Biochemist: What is the target, and where does the binder sit?

Structural biologist: It is frataxin from Spironucleus salmonicida, or possibly one domain of it. The site is mostly a surface of β-strands, with a short helical stretch alongside.

Biochemist: Here are the starting sequences.

Target: MTYSLQVTSVLNNIQSLVEKALNVDTQLSYGVLQFPANNGQYVLNKQNPTQQLWLSSPVSGPSHFDLVDGKFKRNGVEISDLLKRELGIE

The 90-residue minibinder: MSIEEQIEKAYKELMEVVELAGKSEKKAAKKAEEIRKKYPELQEFIENLIVLAQMPKAKEIAKGHIAEGRKILLKLVREKGFEEVKKENQ

Co-folded model of the target and the binder:
């Protein structure tokens, strides 16, 4: 339950962040968020069995983020912070 | 059909959706719906993959997520049993 609520919340927040900052169409359905940027496709995909959020980025490649204290992190970096950096969002 | 056999078959059929999506959106959607009906016990594990598999711009990403997801789910089912994996997934 906690994972399902958190991953849904995080994906909704990232969708809003991207749509507000970029003039792109996003698609969010069943735990998969997709949008075009940086000459490629970003895909964020929930991974229920491992309680992770998976990212495929045209900049940084594939990565897996773990749920830590209500946030999805990898190597100490929260996924939204990584995306802000790659997308040039303040 | 055992749950492991269902997982093997479902994930193989998800790869078929990826291939169909590059050729015919209509045929890919039909196959995706067939998978939903055939493997209802797997819905919470595969629904996001069904969505991802139908994204032709993300074909290689989808193939990677399906292949790795299959390995992870089978490993967890073998270690803990399917009921425990379902319980933890909620």
């Amino acid at each position: 339950m906690t994972y399902s609520l958190q991953v849904t919340s995080v994906l909704n927040n990232i969708q809003s962040l991207v749509e507000k900052a970029l003039n792109v169409d996003t698609q969010l359905s069943y735990g998969v968020l997709q949008f075009p940027a940086n000459n490629g496709q970003y895909v964020l995909n929930k991974q229920n069995p491992t309680q992770q959020l998976w990212l495929s980025s045209p900049v940084s490649g594939p990565s897996h983020f773990d749920l830590v204290d209500g946030k999805f992190k990898r190597n100490g970096v929260e996924i939204s912070d990584l995306l802000k950096r790659e997308l040039g969002i303040e | 059909m055992s749950i492991e056999e269902q997982i093997e078959k479902a994930y193989k059929e998800l790869m078929e959706v990826v291939e169909l999506a590059g050729k015919s959106e209509k045929k890919a959607a039909k196959k995706a719906e067939e998978i939903r009906k055939k493997y209802p016990e797997l819905q919470e594990f595969i629904e996001n993959l069904i969505v991802l598999a139908q994204m032709p711009k993300a074909k290689e990403i989808a193939k990677g997520h399906i292949a790795e997801g299959r390995k992870i789910l089978l490993k967890l089912v073998r270690e803990k049993g399917f009921e425990e994996v379902k319980k933890e997934n909620q």

How should I read the results?

Structural biologist: However plausible they sound, the structures and binding effects are all computed, not measured. Each round alters the best design so far and is compared with it.

Biochemist: Round one is E47->M, in the binder's helix 3. What happens?

Structural biologist: It is expected to bind about as well, so E47 stays. Glutamate and methionine both lie against the target's Y30, which suggests that this contact doesn't need a charge.

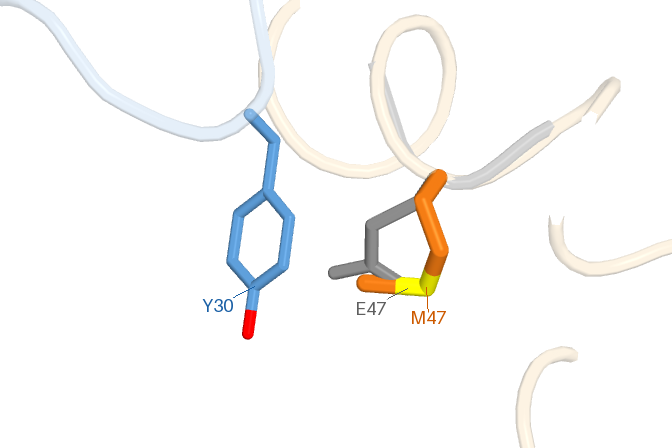
E47->M beside the target's Y30, with the old side chain gray, the new one orange and target residues blue. Here and below, any dashes link polar atoms that lie close in one sampled model; some don't hold up in repeat predictions, and the text doesn't count them.

Biochemist: What about E68->K, in helix 4?

Structural biologist: That is expected to be a much weaker binder. The glutamate rests against the target's W54, but with lysine the complex can't be modelled reliably. The charge reversal may be responsible, though there are no trustworthy new contacts to inspect.

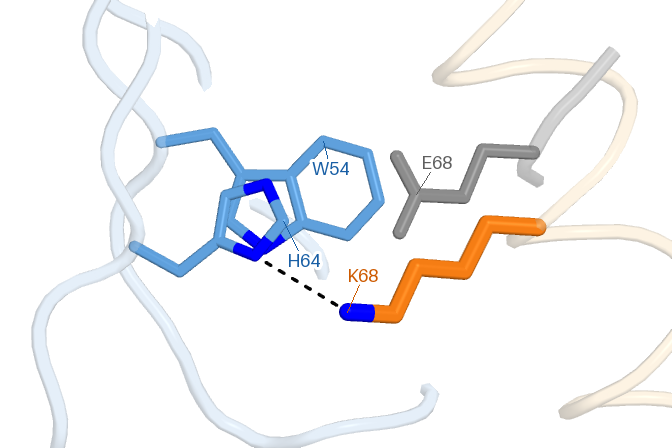
E68->K with the target's W54 and H64.

Biochemist: And Q90->F, at the binder's C-terminus?

Structural biologist: A weaker binder is expected. Glutamine only grazes the target's M1, T2 and S4, and phenylalanine finds no lasting partner. Elsewhere, the target's N45 loses its hydrogen bond from binder N48 and its packing with binder H65. How the chain's tip would cause that is unclear.

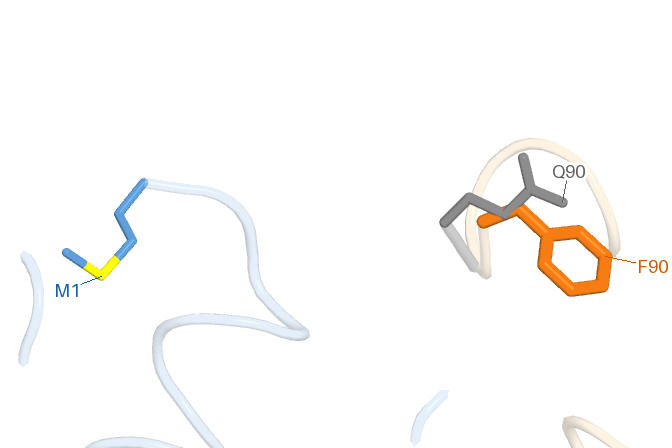
Q90->F with the target's M1.

Biochemist: Back at position 68, how does E68->L do?

Structural biologist: It is expected to be a weaker binder, although leucine still touches the target's W54. Since removing the negative charge is unfavorable and reversing it more so, I infer that the acid matters, but the contacts don't show why.

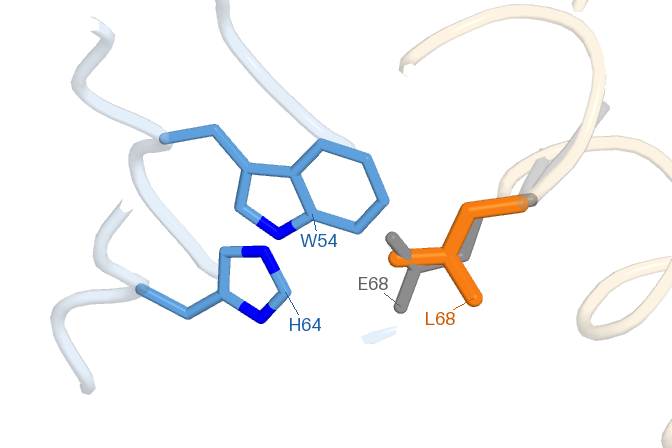
E68->L with the target's W54 and H64.

Biochemist: Next door is G69->S.

Structural biologist: This one is expected to be a stronger binder, and it becomes the best design so far. Glycine hardly reaches the target's Q47 and W54, whereas serine hydrogen-bonds to Q47. A small polar side chain seems to fit the gap, and replacing flexible glycine may also steady helix 4.

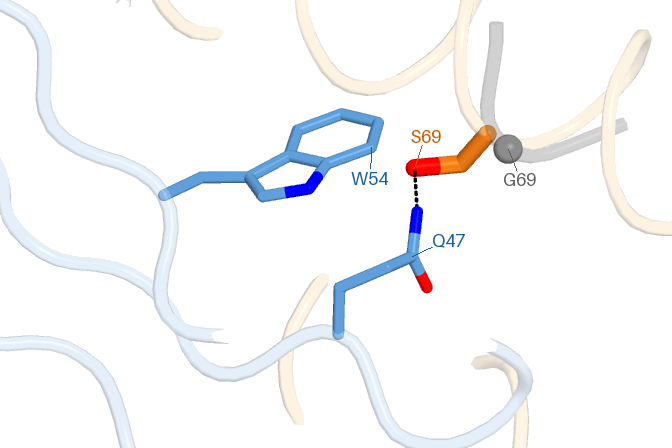
G69->S with the target's Q47 and W54.

Biochemist: What does S69->T do from there?

Structural biologist: It gives what is expected to be a weaker binder, so serine stays. Threonine keeps the hydrogen bond to the target's Q47 and adds packing there, while the backbone of binder E44 bonds to target N48. Those gains don't explain the result. Perhaps the branched side chain crowds the spot or suits the helix less.

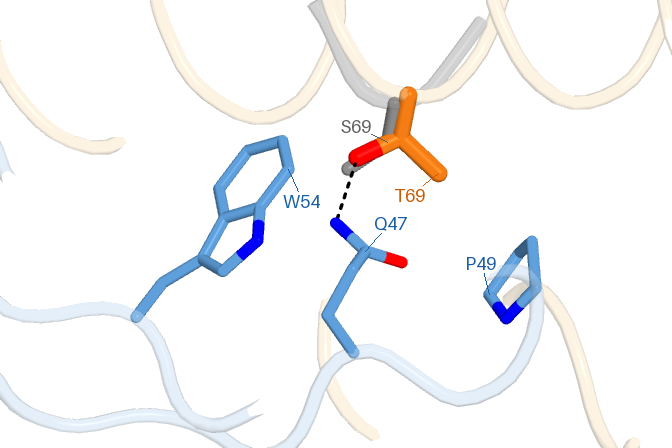
S69->T with the target's Q47, P49 and W54.

Biochemist: How about I61->R, earlier in helix 4?

Structural biologist: Expect a much weaker binder. Isoleucine sits against the target's V43 and S56. Arginine still touches S56 and even hydrogen-bonds to it, but leaves V43. The new bond probably can't repay the cost of putting a charge where a hydrophobic side chain covered the valine.

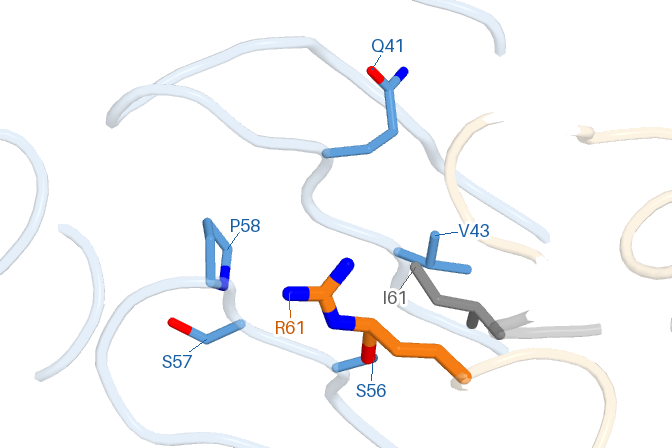
I61->R with the target's Q41, V43 and S56 among the residues drawn.

Biochemist: Then M55->Y, in the loop between helices 3 and 4?

Structural biologist: Tyrosine is expected to make it a weaker binder. Methionine contacts the target's V32 and Q34, while the ring meets Q27 and Q34 and misses V32. Binder K57 also comes away from target Q41. A flexible, nonpolar chain may reach the valine more easily.

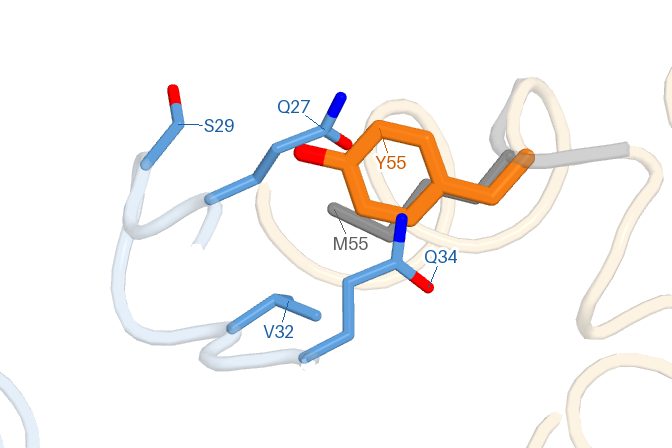
M55->Y with the target's Q27, S29, V32 and Q34.

Biochemist: What comes of N48->P, in the binder's helix 3?

Structural biologist: Again the expectation is a weaker binder. The asparagine hydrogen-bonds to the target's N45 and to the backbone of its K46. Proline still leans on K46 but makes neither bond. Lacking a backbone NH, it may also distort the helix, so either effect could contribute.

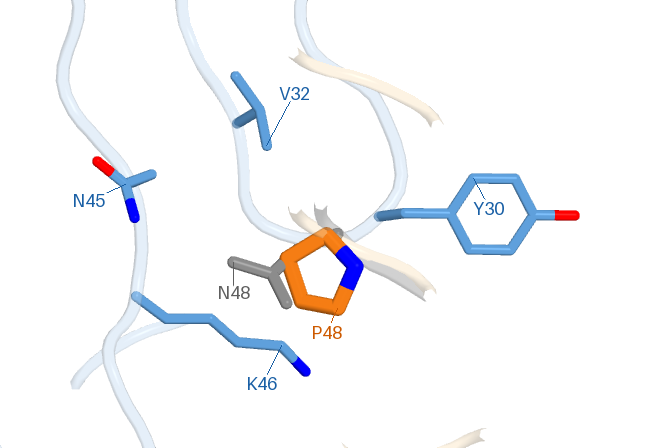
Binder N48->P with the target's Y30, V32, N45 and K46.

Biochemist: And H65->M, in helix 4?

Structural biologist: That is expected to be a much stronger binder, and it is the new best design so far. Histidine hydrogen-bonds to the target's N45 and touches W54. Methionine gives up the bond but nestles against V43, N45 and W54. Binder I61 also gains contact with target Q41, and the binder's E44 backbone bonds to target N48. A pliable hydrophobic chain spanning valine and tryptophan seems worth more here than the polar bond.

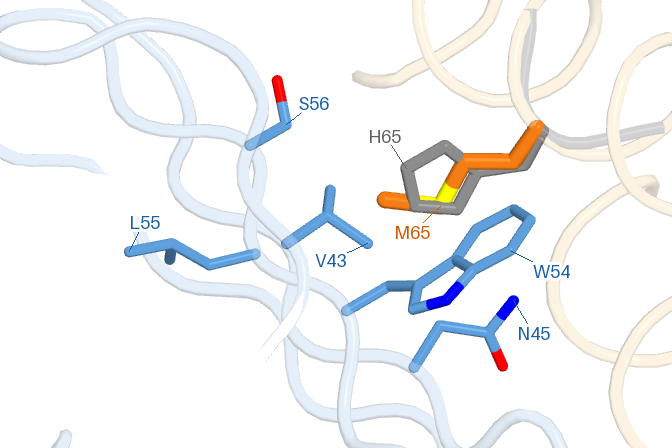
H65->M with the target's V43, N45, W54, L55 and S56.

Biochemist: With that in place, what about M55->T?

Structural biologist: It is expected to be a weaker binder. Binder M55 now spans the target's Q27, V32 and Q34, but the shorter threonine reaches only Q34, with a hydrogen bond. Binder V51 loses target S29, and binder K57 loses target Q41. Tyrosine also gave up V32 and the K57 contact, so methionine may both cover the valine and help seat the loop.

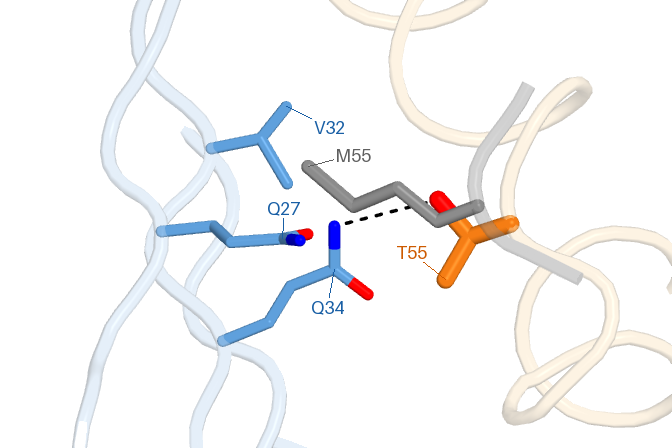
M55->T with the target's Q27, V32 and Q34.

Biochemist: Over in helix 5, how does N89->S fare?

Structural biologist: A stronger binder is expected, and the substitution is carried forward. Serine keeps asparagine's contact with the target's N48, and its backbone now hydrogen-bonds to target Q51. Binder L73 also meets target P49. The smaller side chain may let this end of the binder settle closer.

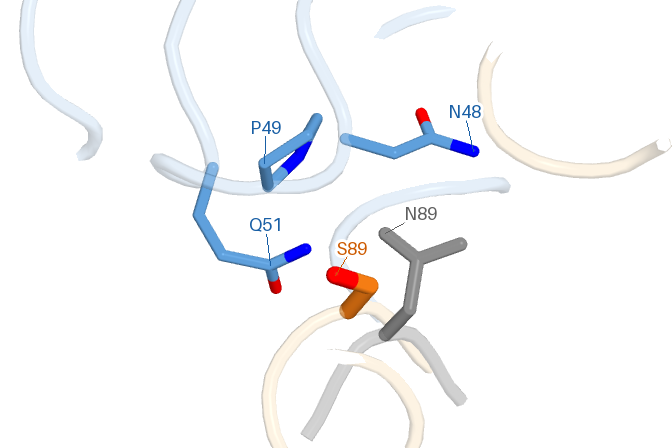
N89->S with the target's N48, P49 and Q51.

Biochemist: What follows from I72->V, in helix 4?

Structural biologist: Predicted binding is essentially unchanged, so I72 stays. Both side chains touch the target's W54. Binder M65 picks up target L55, while binder S89 loses its backbone bond to target Q51. Isoleucine's extra carbon appears dispensable.

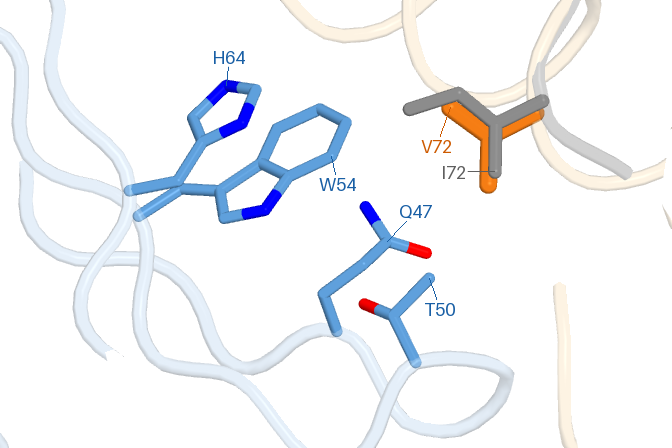
I72->V with the target's Q47, T50, W54 and H64.

Biochemist: And L76->E, one helical turn along?

Structural biologist: This is expected to be a weaker binder. Leucine rests on the target's P49, whereas glutamate merely brushes P49 and T50. Binder S89 also trades its bond to target Q51 for one to the backbone of target N48. Proline's nonpolar ring is probably better served by leucine than by a carboxylate that favors water.

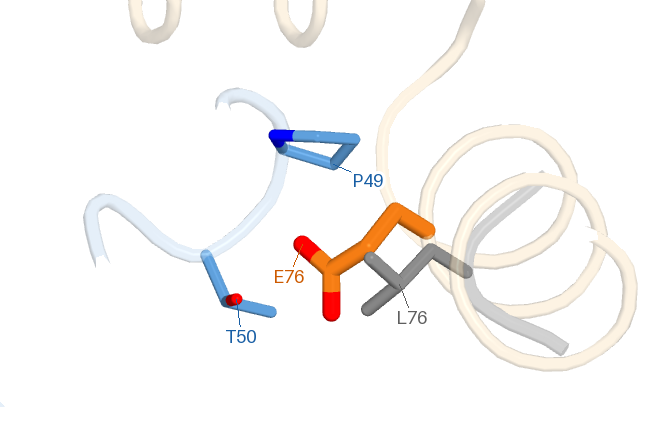
L76->E with the target's P49 and T50.

Biochemist: Returning to position 89, what about S89->D?

Structural biologist: With aspartate, a weaker binder is expected. It still touches the target's N48, but the backbone bond to target Q51 goes, as does binder L73's contact with target P49. Both are also missing with the similarly sized asparagine, which points to size more than charge.

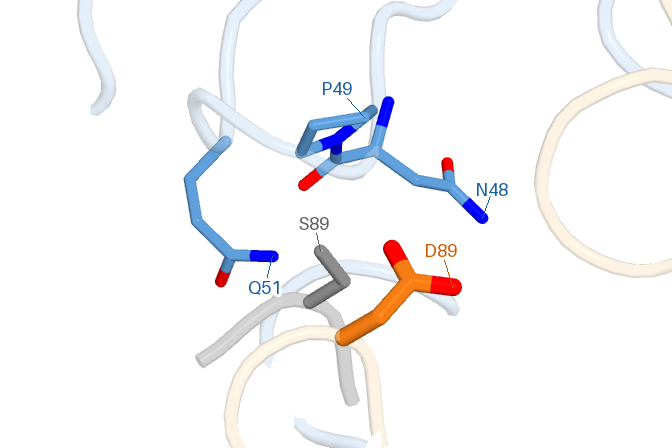
S89->D with the target's N48, P49 and Q51.

Biochemist: How does K57->E turn out, in the loop after helix 3?

Structural biologist: It is expected to be neither a stronger nor a weaker binder, and K57 remains. Lysine touches the target's Q41. Glutamate does too, adding contact with Q34 and a hydrogen bond to Q27. Meanwhile binder L52 gains target V43 and binder V51 loses target S29. These neutral glutamines seem to accept either charge.

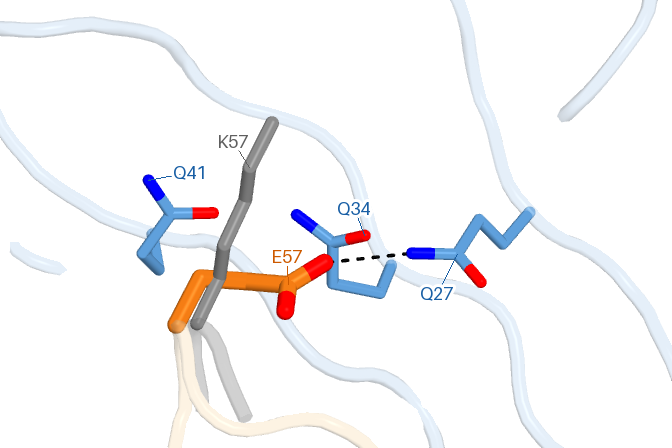
K57->E with the target's Q27, Q34 and Q41.

Biochemist: What about F45->M, in helix 3?

Structural biologist: An equally good binder is expected, so F45 is retained. Either residue covers the target's P49, suggesting that nonpolar surface matters more than aromaticity. Binder N48 loses its packing against target K46, and binder S89's backbone bond shifts from target Q51 to target N48, at no apparent net cost.

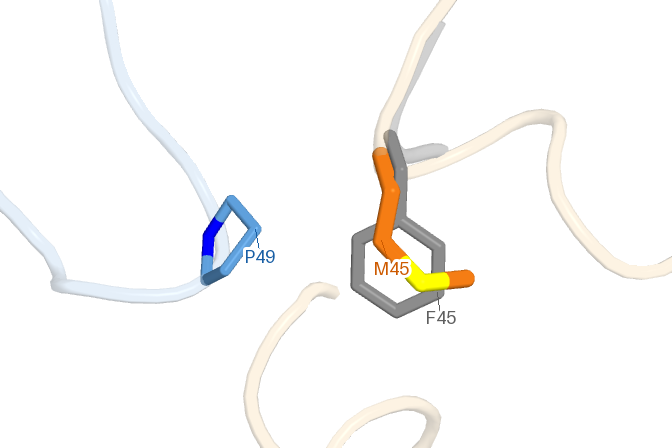
F45->M with the target's P49.

Biochemist: And L52->W, in the same helix?

Structural biologist: That is expected to be a much weaker binder. Leucine fits against the target's V32, but the tryptophan variant has no dependable placement on the target. The large indole may simply lack room, though no reliable structure confirms a clash.

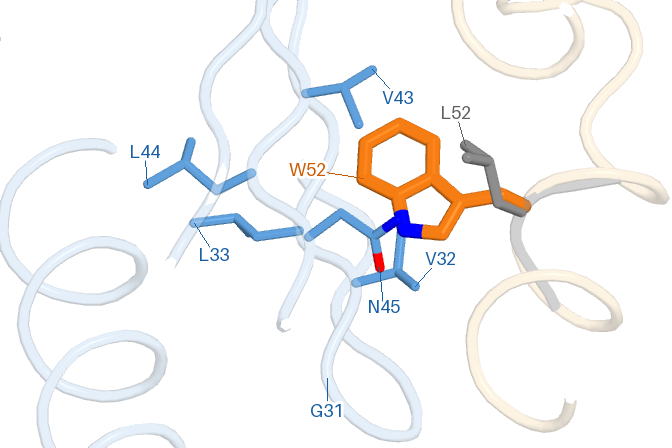
L52->W laid onto the earlier design's pose, with the target's V32, V43 and N45 among the residues drawn.

Biochemist: What does V51->Q do, right beside it?

Structural biologist: Binding is expected to stay about level, so valine is kept. It touches the target's S29 and V32. Glutamine leaves V32, but lies along S29 and Y30 and hydrogen-bonds to S29. The polar gain may offset the hydrophobic loss.

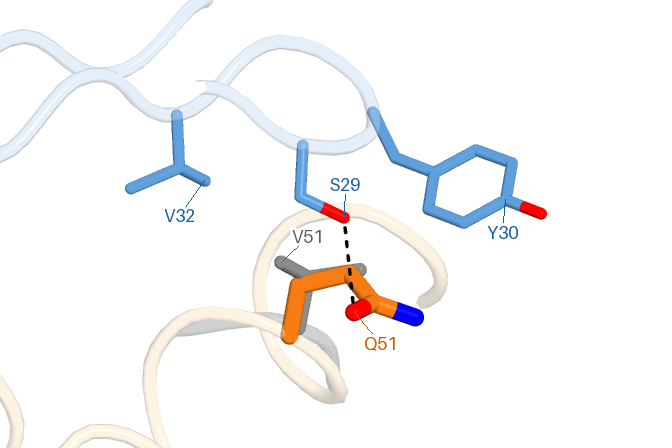
Binder V51->Q with the target's S29, Y30 and V32.

Biochemist: Which design comes out best overall?

Structural biologist: The one carrying H65->M/G69->S/N89->S. It is expected to be a much stronger binder than the start, and its interface is predicted with confidence.

Its sequence: MSIEEQIEKAYKELMEVVELAGKSEKKAAKKAEEIRKKYPELQEFIENLIVLAQMPKAKEIAKGMIAESRKILLKLVREKGFEEVKKESQ

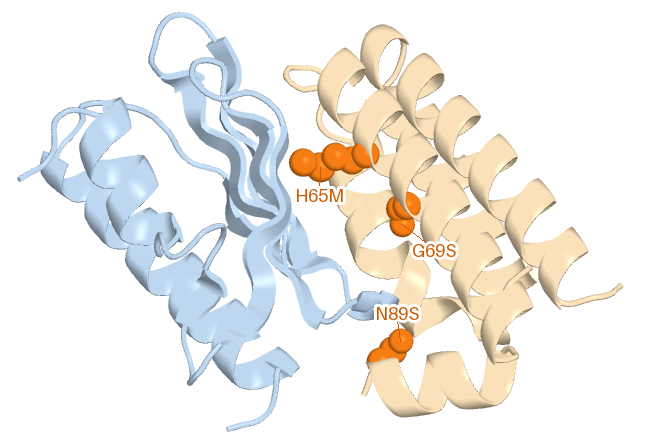
The whole final complex, with the target pale blue, the binder pale orange and the side chains that differ from the start as orange spheres.

Biochemist: So what does this target want from a binder?

Structural biologist: The predictions favor well-fitted hydrophobic side chains over its exposed nonpolar residues. On the binder, that means methionine at 65 across the target's V43 and W54, isoleucine at 61 over V43, L52 and M55 against V32, and L76 against P49.

Around these, they favor the binder's N48 bonding to target N45 and the K46 backbone, glutamate at binder position 68, and small serines at 69 and 89. In the final model, binder S69 lies against target W54 without its earlier bond to Q47, so its fit may matter more than that bond. Binder positions 45, 47, 51, 57 and 72 each tolerate the alternative tried.

Above all, the predictions argue against tryptophan at binder position 52, arginine at 61 and lysine at 68. They also disfavor proline at 48, glutamate at 76, phenylalanine at 90 and enlarging either serine. And they warn against giving up hydrophobic contact for a hydrogen bond at 55 or 61, where the exchange is expected to make a weaker binder.